The starting design is an antibody Fv modelled against a phage tail protein from Gammaproteobacteria. The changes in binding described here come from a model's assessment of each predicted interface, so neither structures nor outcomes are measured.

Target: MAETLPDVPMDREPQITPQASVDTVKFGDGYEQRRPSGINHIKDQASVSWSRLRRHEFDSLFPFLKNRLGVTPFLWTPPGGSAPRKWVCETLSHAQANAVLWRVSATFREVVA

Starting design: VH: DVQLQESGPSLVKPSQTLSLTCSVTGDSVTSDLWSWIRKFPGNRLEYMGYVTSSGRAIYNPSLKSRISITRDTSKNQYYLDLNSVTTEDTATYYCANYYLEYWGQGTLVTVSA VL: DIVLTQSPATLSVTPGNSVSLSCRASQSIGSYLHWYQQKSHESPRLLIKAASTLESGIPSRFSGSGSGTDFTLSINSVETEDFGMYFCQQDYNVHYTFGGGTKLEIK

The two are predicted to dock like this:
């Protein structure tokens, strides 16, 4: 069972972008053939950030994402969504914004199952 | 310009549920996290808990199962319910944002037979 | 819970003089210590965040210092509008707590 993303204060308006997974075959004459890589080849990518985490929230969020990075799906419902969807964290970074606040940035790729 | 205003009864009988409303203007209740704090006679402040942007709540363990913090996005309000009150719950109750930067004016609630 | 002990409980001062208020934490909390002022019949007002960062709109006569367990709020040349209660608050962990307060009073 995929675990749910920790509910800590995410920045407003995460950027959600559809992405197509396409196979491209190139031929010696410069011609290309492009086709879907699979049945559900269009999946969302989300750029998300948390810019105002207190240390205990950072300690909840960052290890969760790092331990799953690139591999283990988790559940998250984007703003305006009605049901949890499955995502994999593709990129992850952090910085200490000031003496008490932490920033985390990530990209999530939607996955089927 | 964010403003918070508490409303609710000023007198509650022991064993009843204390119910308060915080009305938020100048910001959406979904765009921040929102806290309840109380100040007892004798100037002791107690942090009670907060509701997250997703609608989940985090509570002070000393209040355990007596407390509920909820929100209504359509009314732009969030709420405090405190069950089974005693005279020791007499206090001035404040709503505030997550970072405790701006506070409501406070409402005195007296618990008395 | 992290206990914040403020001292003194009451501080009497003649306007124009400088004062220092103490807040001590029961364990190290880094710089996760904030200072609030509350005058009679008013809501708390944030003065200092993160031990030493002055909140926007707060007069420069206020300053904060310290880290770990020992924290100080300093007021240079106290003005009559500064009298009231001062509280420290920590958000190092999810169980946020406040100090017991210091009453700053005239003379």
């Amino acid at each position: 069972m995929a675990e749910t993303l920790p509910d800590v204060p995410m920045d407003r308006e995460p950027q959600i972008t559809p992405q197509a997974s396409v196979d491209t075959v190139k031929f010696g004459d410069g011609y290309e053939q492009r086709r879907p890589s699979g049945i559900n080849h269009i999946k969302d990518q989300a750029s998300v950030s948390w810019s105002r985490l207190r240390r205990h929230e950072f300690d909840s969020l960052f290890p969760f994402l790092k331990n799953r990075l690139g591999v283990t799906p988790f559940l998250w419902t984007p703003p305006g969504g009605s049901a949890p969807r499955k995502w994999v964290c593709e990129t992850l970074s952090h910085a200490q914004a000031n003496a008490v606040l932490w920033r985390v940035s990530a990209t999530f790729r939607e996955v089927v199952a | 310009d964010v403003q918070l205003q508490e409303s609710g009864p000023s007198l509650v009988k022991p064993s009843q549920t204390l119910s308060l409303t915080c009305s938020v203007t100048g910001d959406s209740v979904t765009s921040d996290l929102w806290s309840w704090i109380r100040k007892f006679p004798g100037n002791r402040l107690e942090y009670m808990g907060y509701v997250t942007s997703s609608g989940r709540a985090i509570y002070n363990p000393s209040l355990k199962s007596r407390i509920s913090i909820t929100r209504d996005t359509s009314k732009n309000q969030y709420y405090l319910d405190l069950n089974s009150v005693t005279t020791e719950d007499t206090a001035t109750y404040y709503c505030a944002n997550y970072y405790l930067e701006y506070w409501g004016q406070g409402t005195l609630v007296t618990v008395s037979a | 819970d992290i206990v914040l002990t403020q001292s003194p409980a009451t501080l009497s001062v003649t306007p124009g003089n400088s004062v220092s208020l103490s807040c001590r934490a029961s364990q190290s909390i880094g710089s996760y210590l904030h200072w609030y002022q509350q005058k009679s019949h008013e809501s708390p007002r944030l003065l200092i965040k993160a031990a030493s960062t002055l909140e926007s709109g707060i007069p420069s006569r206020f300053s904060g210092s310290g880290s770990g367990t020992d924290f100080t709020l300093s007021i240079n040349s106290v003005e009559t509008e500064d009298f009231g209660m001062y509280f420290c608050q920590q958000d190092y962990n999810v169980h946020y707590t406040f100090g017991g307060g210091t009453k700053l009073e005239i003379k």

Numbering runs sequentially along each chain, not by an antibody scheme. Heavy-chain T52, S54 and R56 surround target D7, while heavy-chain L33 and Y98 rest on target P9. Heavy-chain D27 and D32 form salt bridges with target R12 and R52, respectively. Light-chain D91 pairs with target R54, and light-chain Y32 lies against target R55 and V100. Each step modifies the current lead, initially this design, and is compared with it.

Q: Tell me plainly: does heavy-chain T52->E + heavy-chain S54->K + light-chain Y32->I help or harm predicted binding?

A: It harms it badly. The replaced heavy-chain residues both hydrogen-bond to target D7, and the tyrosine to the backbone of target V100. The variant has no reliable pose. Glutamate may repel the target aspartate, but no substitution can be singled out.

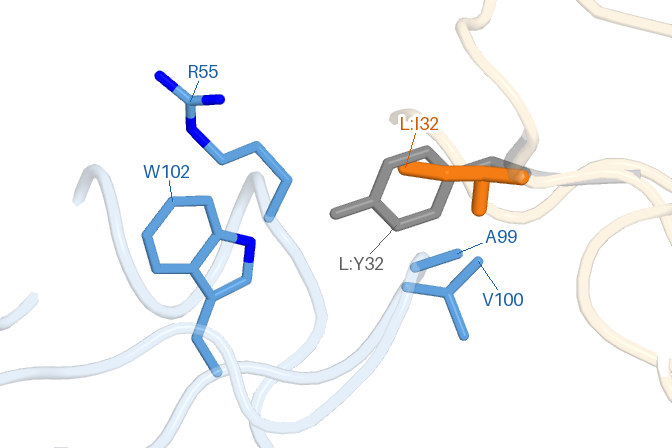
Light-chain Y32->I overlaid on the earlier pose near target R55 and V100, with the old side chain gray, the new orange and target residues blue. Throughout, dashed lines are the polar contacts of just the one model drawn; the text counts only contacts that most of the models share.

Q: What is the expected affinity change for heavy-chain T52->V + light-chain D91->T + light-chain Y96->F?

A: A large decrease. Valine lacks threonine's hydroxyl for bonding to target D7, and losing light-chain D91 removes a salt bridge to target R54. Light-chain Y96 only grazes target H56 beforehand. With no dependable pose, the polar losses are merely suspects.

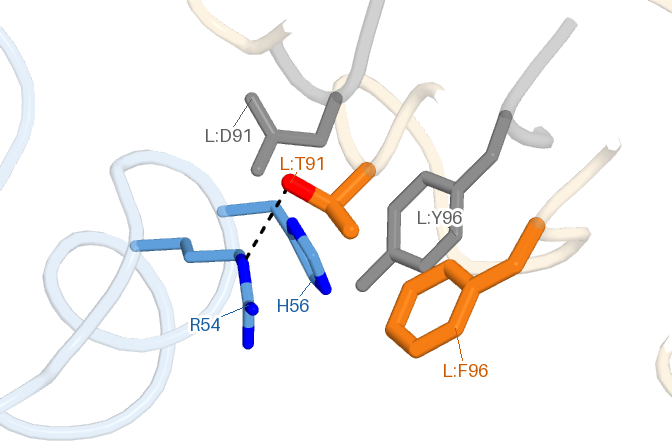
Light-chain D91->T + Y96->F beside target R54 and H56.

Q: What's heavy-chain T52->N + light-chain Y32->N likely to do to binding?

A: Likely nothing much, and the lead stands. The heavy-chain asparagine, small and polar like threonine, keeps the hydrogen bond to target D7. The light-chain asparagine still touches target V100, but loses the backbone bond there and the contact with target R55.

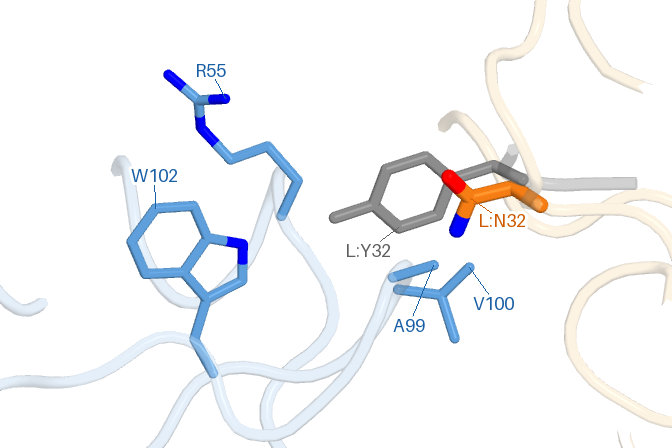
Light-chain Y32->N near target R55 and V100.

Q: Is heavy-chain R56->S + light-chain N93->L predicted to help or harm binding?

A: To help, and this becomes the current lead. Serine gives up arginine's salt bridge with target D7, while leucine, like the asparagine before it, only brushes target H56. Heavy-chain Y98 gains a hydrogen bond to target R54, which may contribute, though neither substitution is tested alone.

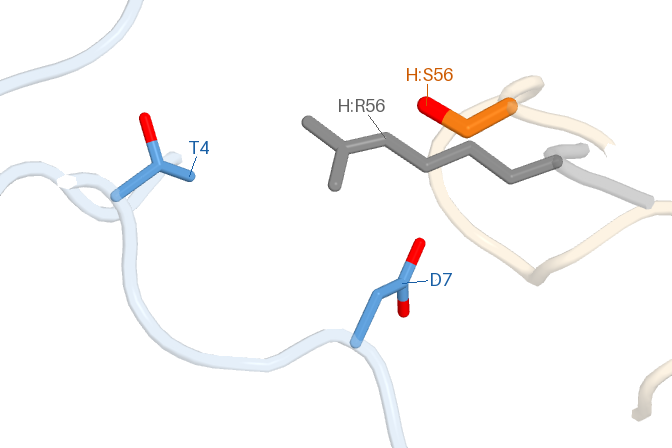
Heavy-chain R56->S near target T4 and D7.

Q: How is affinity expected to change with light-chain D91->K?

A: It drops sharply. This CDR-L3 aspartate forms a salt bridge with target R54, and with lysine the model cannot settle on a pose. A long, positive side chain probably repels or crowds the arginine.

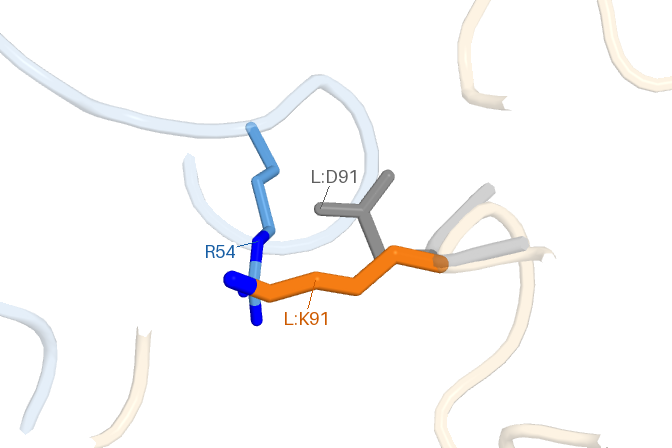
Light-chain D91->K overlaid on the earlier pose beside target R54.

Q: What is the likely effect on binding of heavy-chain L33->F + light-chain L93->D + light-chain Y96->R?

A: Likely an enhancement, and all three are carried forward. In CDR-H1, leucine touches only target P9, whereas the broader phenylalanine covers target D7, V8 and P9. Light-chain D93 adds a backbone-mediated hydrogen bond to target R54. Light-chain Y96, which in the lead bonds to target R54 and H56, gives way to an arginine near the like-charged target R54. The gains may outweigh that apparent cost.

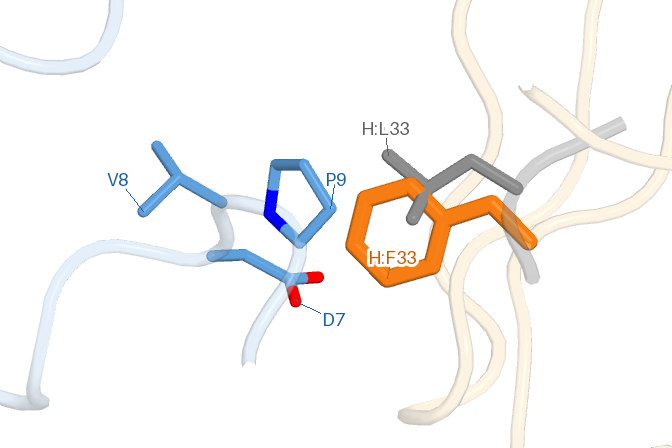
Heavy-chain L33->F against target D7, V8 and P9.

Q: Plainly, does light-chain S31->N + Y32->L + A50->E help or harm modelled binding?

A: Neither, really, so none is kept. Leucine loses tyrosine's hydrogen bonds to the backbone of target R55 and V100. However, asparagine bonds to target N98, and glutamate trades alanine's contact with target V100 for a salt bridge to target R52. Gains and losses may cancel.

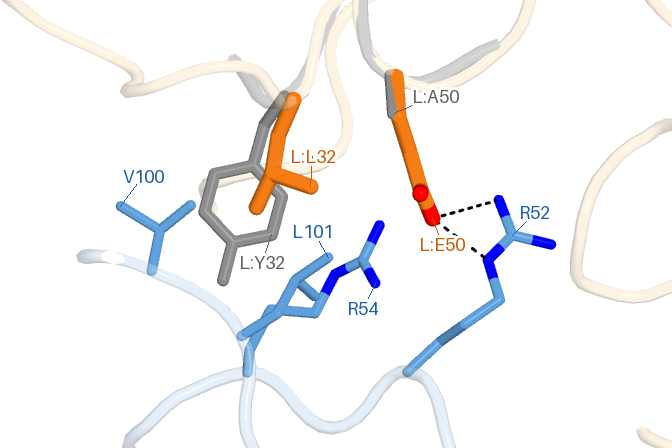
Light-chain Y32->L + A50->E near target R52, R54, V100 and L101, with the old binder overlaid on the new pose.

Q: What affinity change is expected from heavy-chain T52->I + heavy-chain Y99->L + light-chain Y92->F?

A: A steep decrease. Isoleucine cannot offer target D7 a side-chain hydrogen bond, and leucine removes a CDR-H3 ring lying against target P9 and R52. Light-chain Y92 has little contact to lose. No credible pose remains to show which matters most.

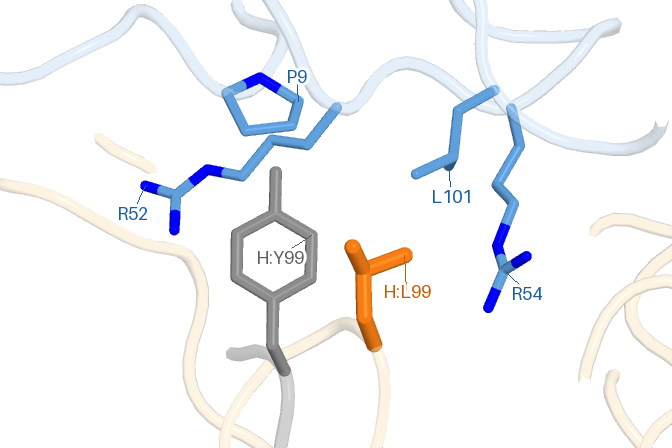
Heavy-chain Y99->L near target P9, R52 and R54.

Q: What's heavy-chain D32->N likely to do to binding?

A: Likely enhance it, giving a new lead. By now this CDR-H1 aspartate has no consistent target contact, and the uncharged asparagine only skims target R12. Heavy-chain Y99 also loses its contact with target P9. The contacts do not explain the gain.

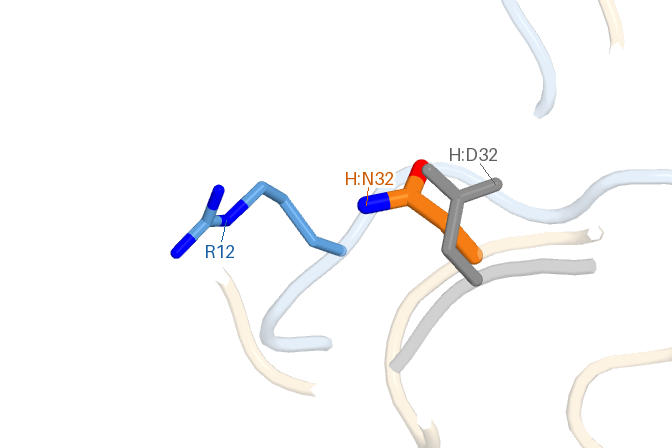
Heavy-chain D32->N near target R12.

Q: Does light-chain Y32->L on its own help or harm predicted binding?

A: It harms it. Leucine keeps contact with target V100 but loses the packing against target R54 and both hydrogen bonds to the target backbone. Heavy-chain Y98 and light-chain D91 gain contacts with target R54, apparently too little to compensate. The accompanying substitutions may have masked this cost earlier.

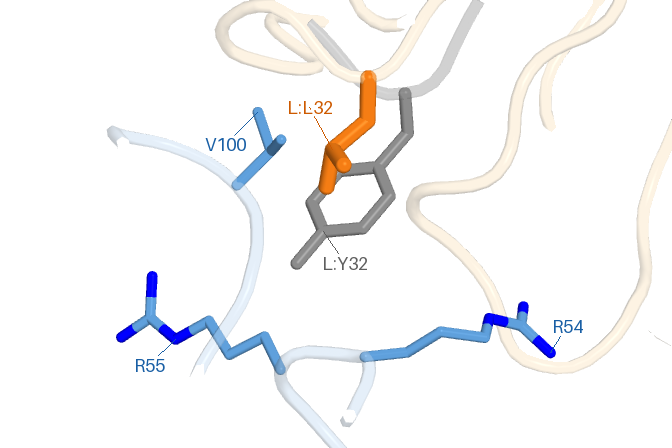
Light-chain Y32->L beside target R54, R55 and V100.

Q: What is the expected affinity change for heavy-chain T52->R?

A: A decrease. Arginine replaces threonine's hydrogen bond to target D7 with a salt bridge, which looks attractive. Given that asparagine is tolerated here, this CDR-H2 position may suit a compact polar group better than a long charged one.

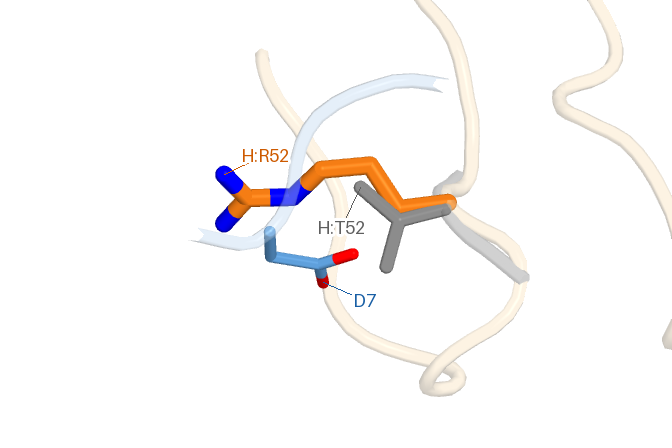
Heavy-chain T52->R beside target D7.

Q: What will heavy-chain Y98->H + light-chain D91->N probably do to binding?

A: Probably diminish it greatly. The tyrosine rests on target P9 and hydrogen-bonds to target R54 and E57, and the aspartate also holds target R54. The variant yields no trustworthy pose, perhaps because two partners of that arginine change together.

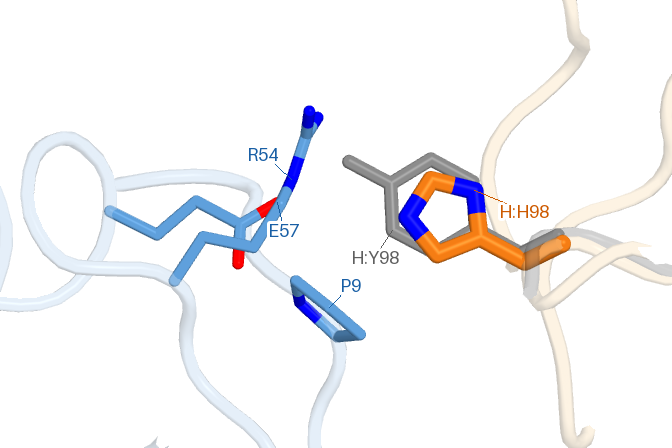
Heavy-chain Y98->H overlaid on the earlier pose near target P9, R54 and E57.

Q: Tell me plainly whether heavy-chain S53->T is predicted to help or harm binding.

A: Neither, and serine stays. Both residues sit at the fringe of target D7, so the extra methyl group seems to have little to act on.

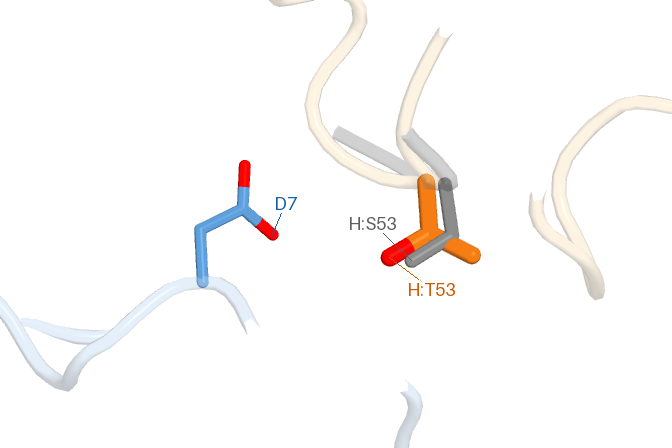
Heavy-chain S53->T near target D7.

Q: Which way is affinity expected to move with heavy-chain Y98->D + Y99->I?

A: Far downward. The two CDR-H3 tyrosines together engage target P9, R52, R54 and E57, and without them no convincing pose emerges. Neither replacement offers an aromatic face, and aspartate might also repel target E57.

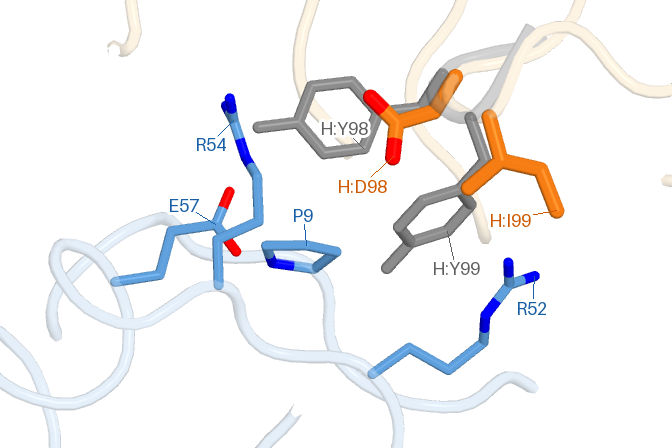
Heavy-chain Y98->D + Y99->I overlaid on the earlier pose near target P9, R52, R54 and E57.

Q: What's heavy-chain Y99->F likely to do to binding?

A: Likely very little, so the lead is unchanged. The hydrogen bond to the backbone of target R52 disappears, but phenylalanine still lies against that residue and also reaches target P9. The ring seems to matter more than the hydroxyl.

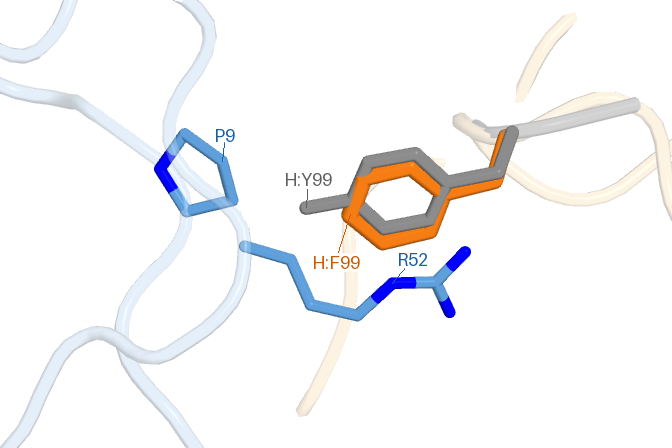
Heavy-chain Y99->F against target P9 and R52.

Q: Does heavy-chain Y98->F + light-chain Y32->R help or harm binding in the model?

A: It harms it severely. Phenylalanine lacks the hydroxyl for bonding to target R54 and E57, while arginine replaces a well-packed tyrosine with a positive charge near target R54 and R55. The pose becomes uncertain, and either substitution could be responsible.

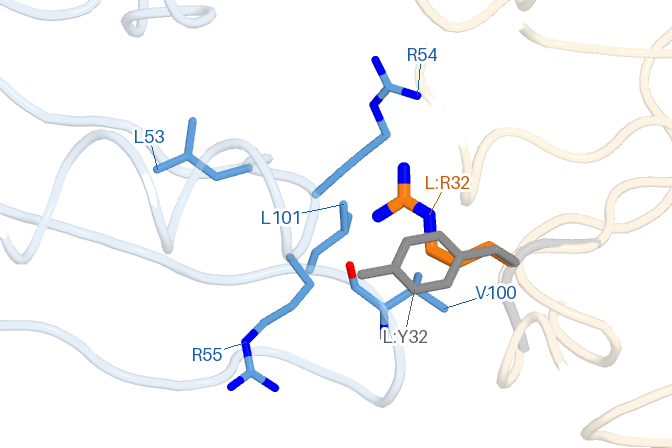
Light-chain Y32->R overlaid on the earlier pose near target R54, R55 and V100.

The best design overall is the lead established at heavy-chain D32->N. It carries heavy-chain D32->N + L33->F + R56->S and light-chain N93->D + Y96->R. It is predicted to bind far better than the start, with a confidently modelled interface.

Final design: VH: DVQLQESGPSLVKPSQTLSLTCSVTGDSVTSNFWSWIRKFPGNRLEYMGYVTSSGSAIYNPSLKSRISITRDTSKNQYYLDLNSVTTEDTATYYCANYYLEYWGQGTLVTVSA VL: DIVLTQSPATLSVTPGNSVSLSCRASQSIGSYLHWYQQKSHESPRLLIKAASTLESGIPSRFSGSGSGTDFTLSINSVETEDFGMYFCQQDYDVHRTFGGGTKLEIK

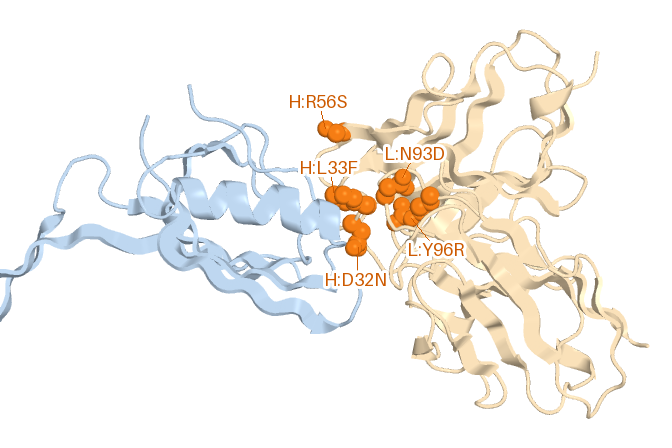
The final complex, with the target pale blue, the binder pale orange and side chains that differ from the start as orange spheres.

For this target, the predictions favor aromatic cover around target P9 and R52: phenylalanine at heavy-chain 33, tyrosine at heavy-chain 98, and either at heavy-chain 99. Tyrosine at light-chain 32 supplies both packing and hydrogen bonds around target R54, R55 and V100. Target D7 appears to prefer small polar partners, such as heavy-chain T52 and S54. Acidic residues accompany the target's arginines, with heavy-chain D27 at R12, heavy-chain E101 at R52, and light-chain D91 and D93 at R54.

The predictions argue against lysine at light-chain 91, arginine at heavy-chain 52 and a lone leucine substitution at light-chain 32. Replacing heavy-chain Y98 or making heavy-chain 52 hydrophobic also looks risky, though both are seen only in combinations. Charge pairing alone is an unreliable guide, since one step improves while losing a salt bridge to target D7 and another worsens while gaining one.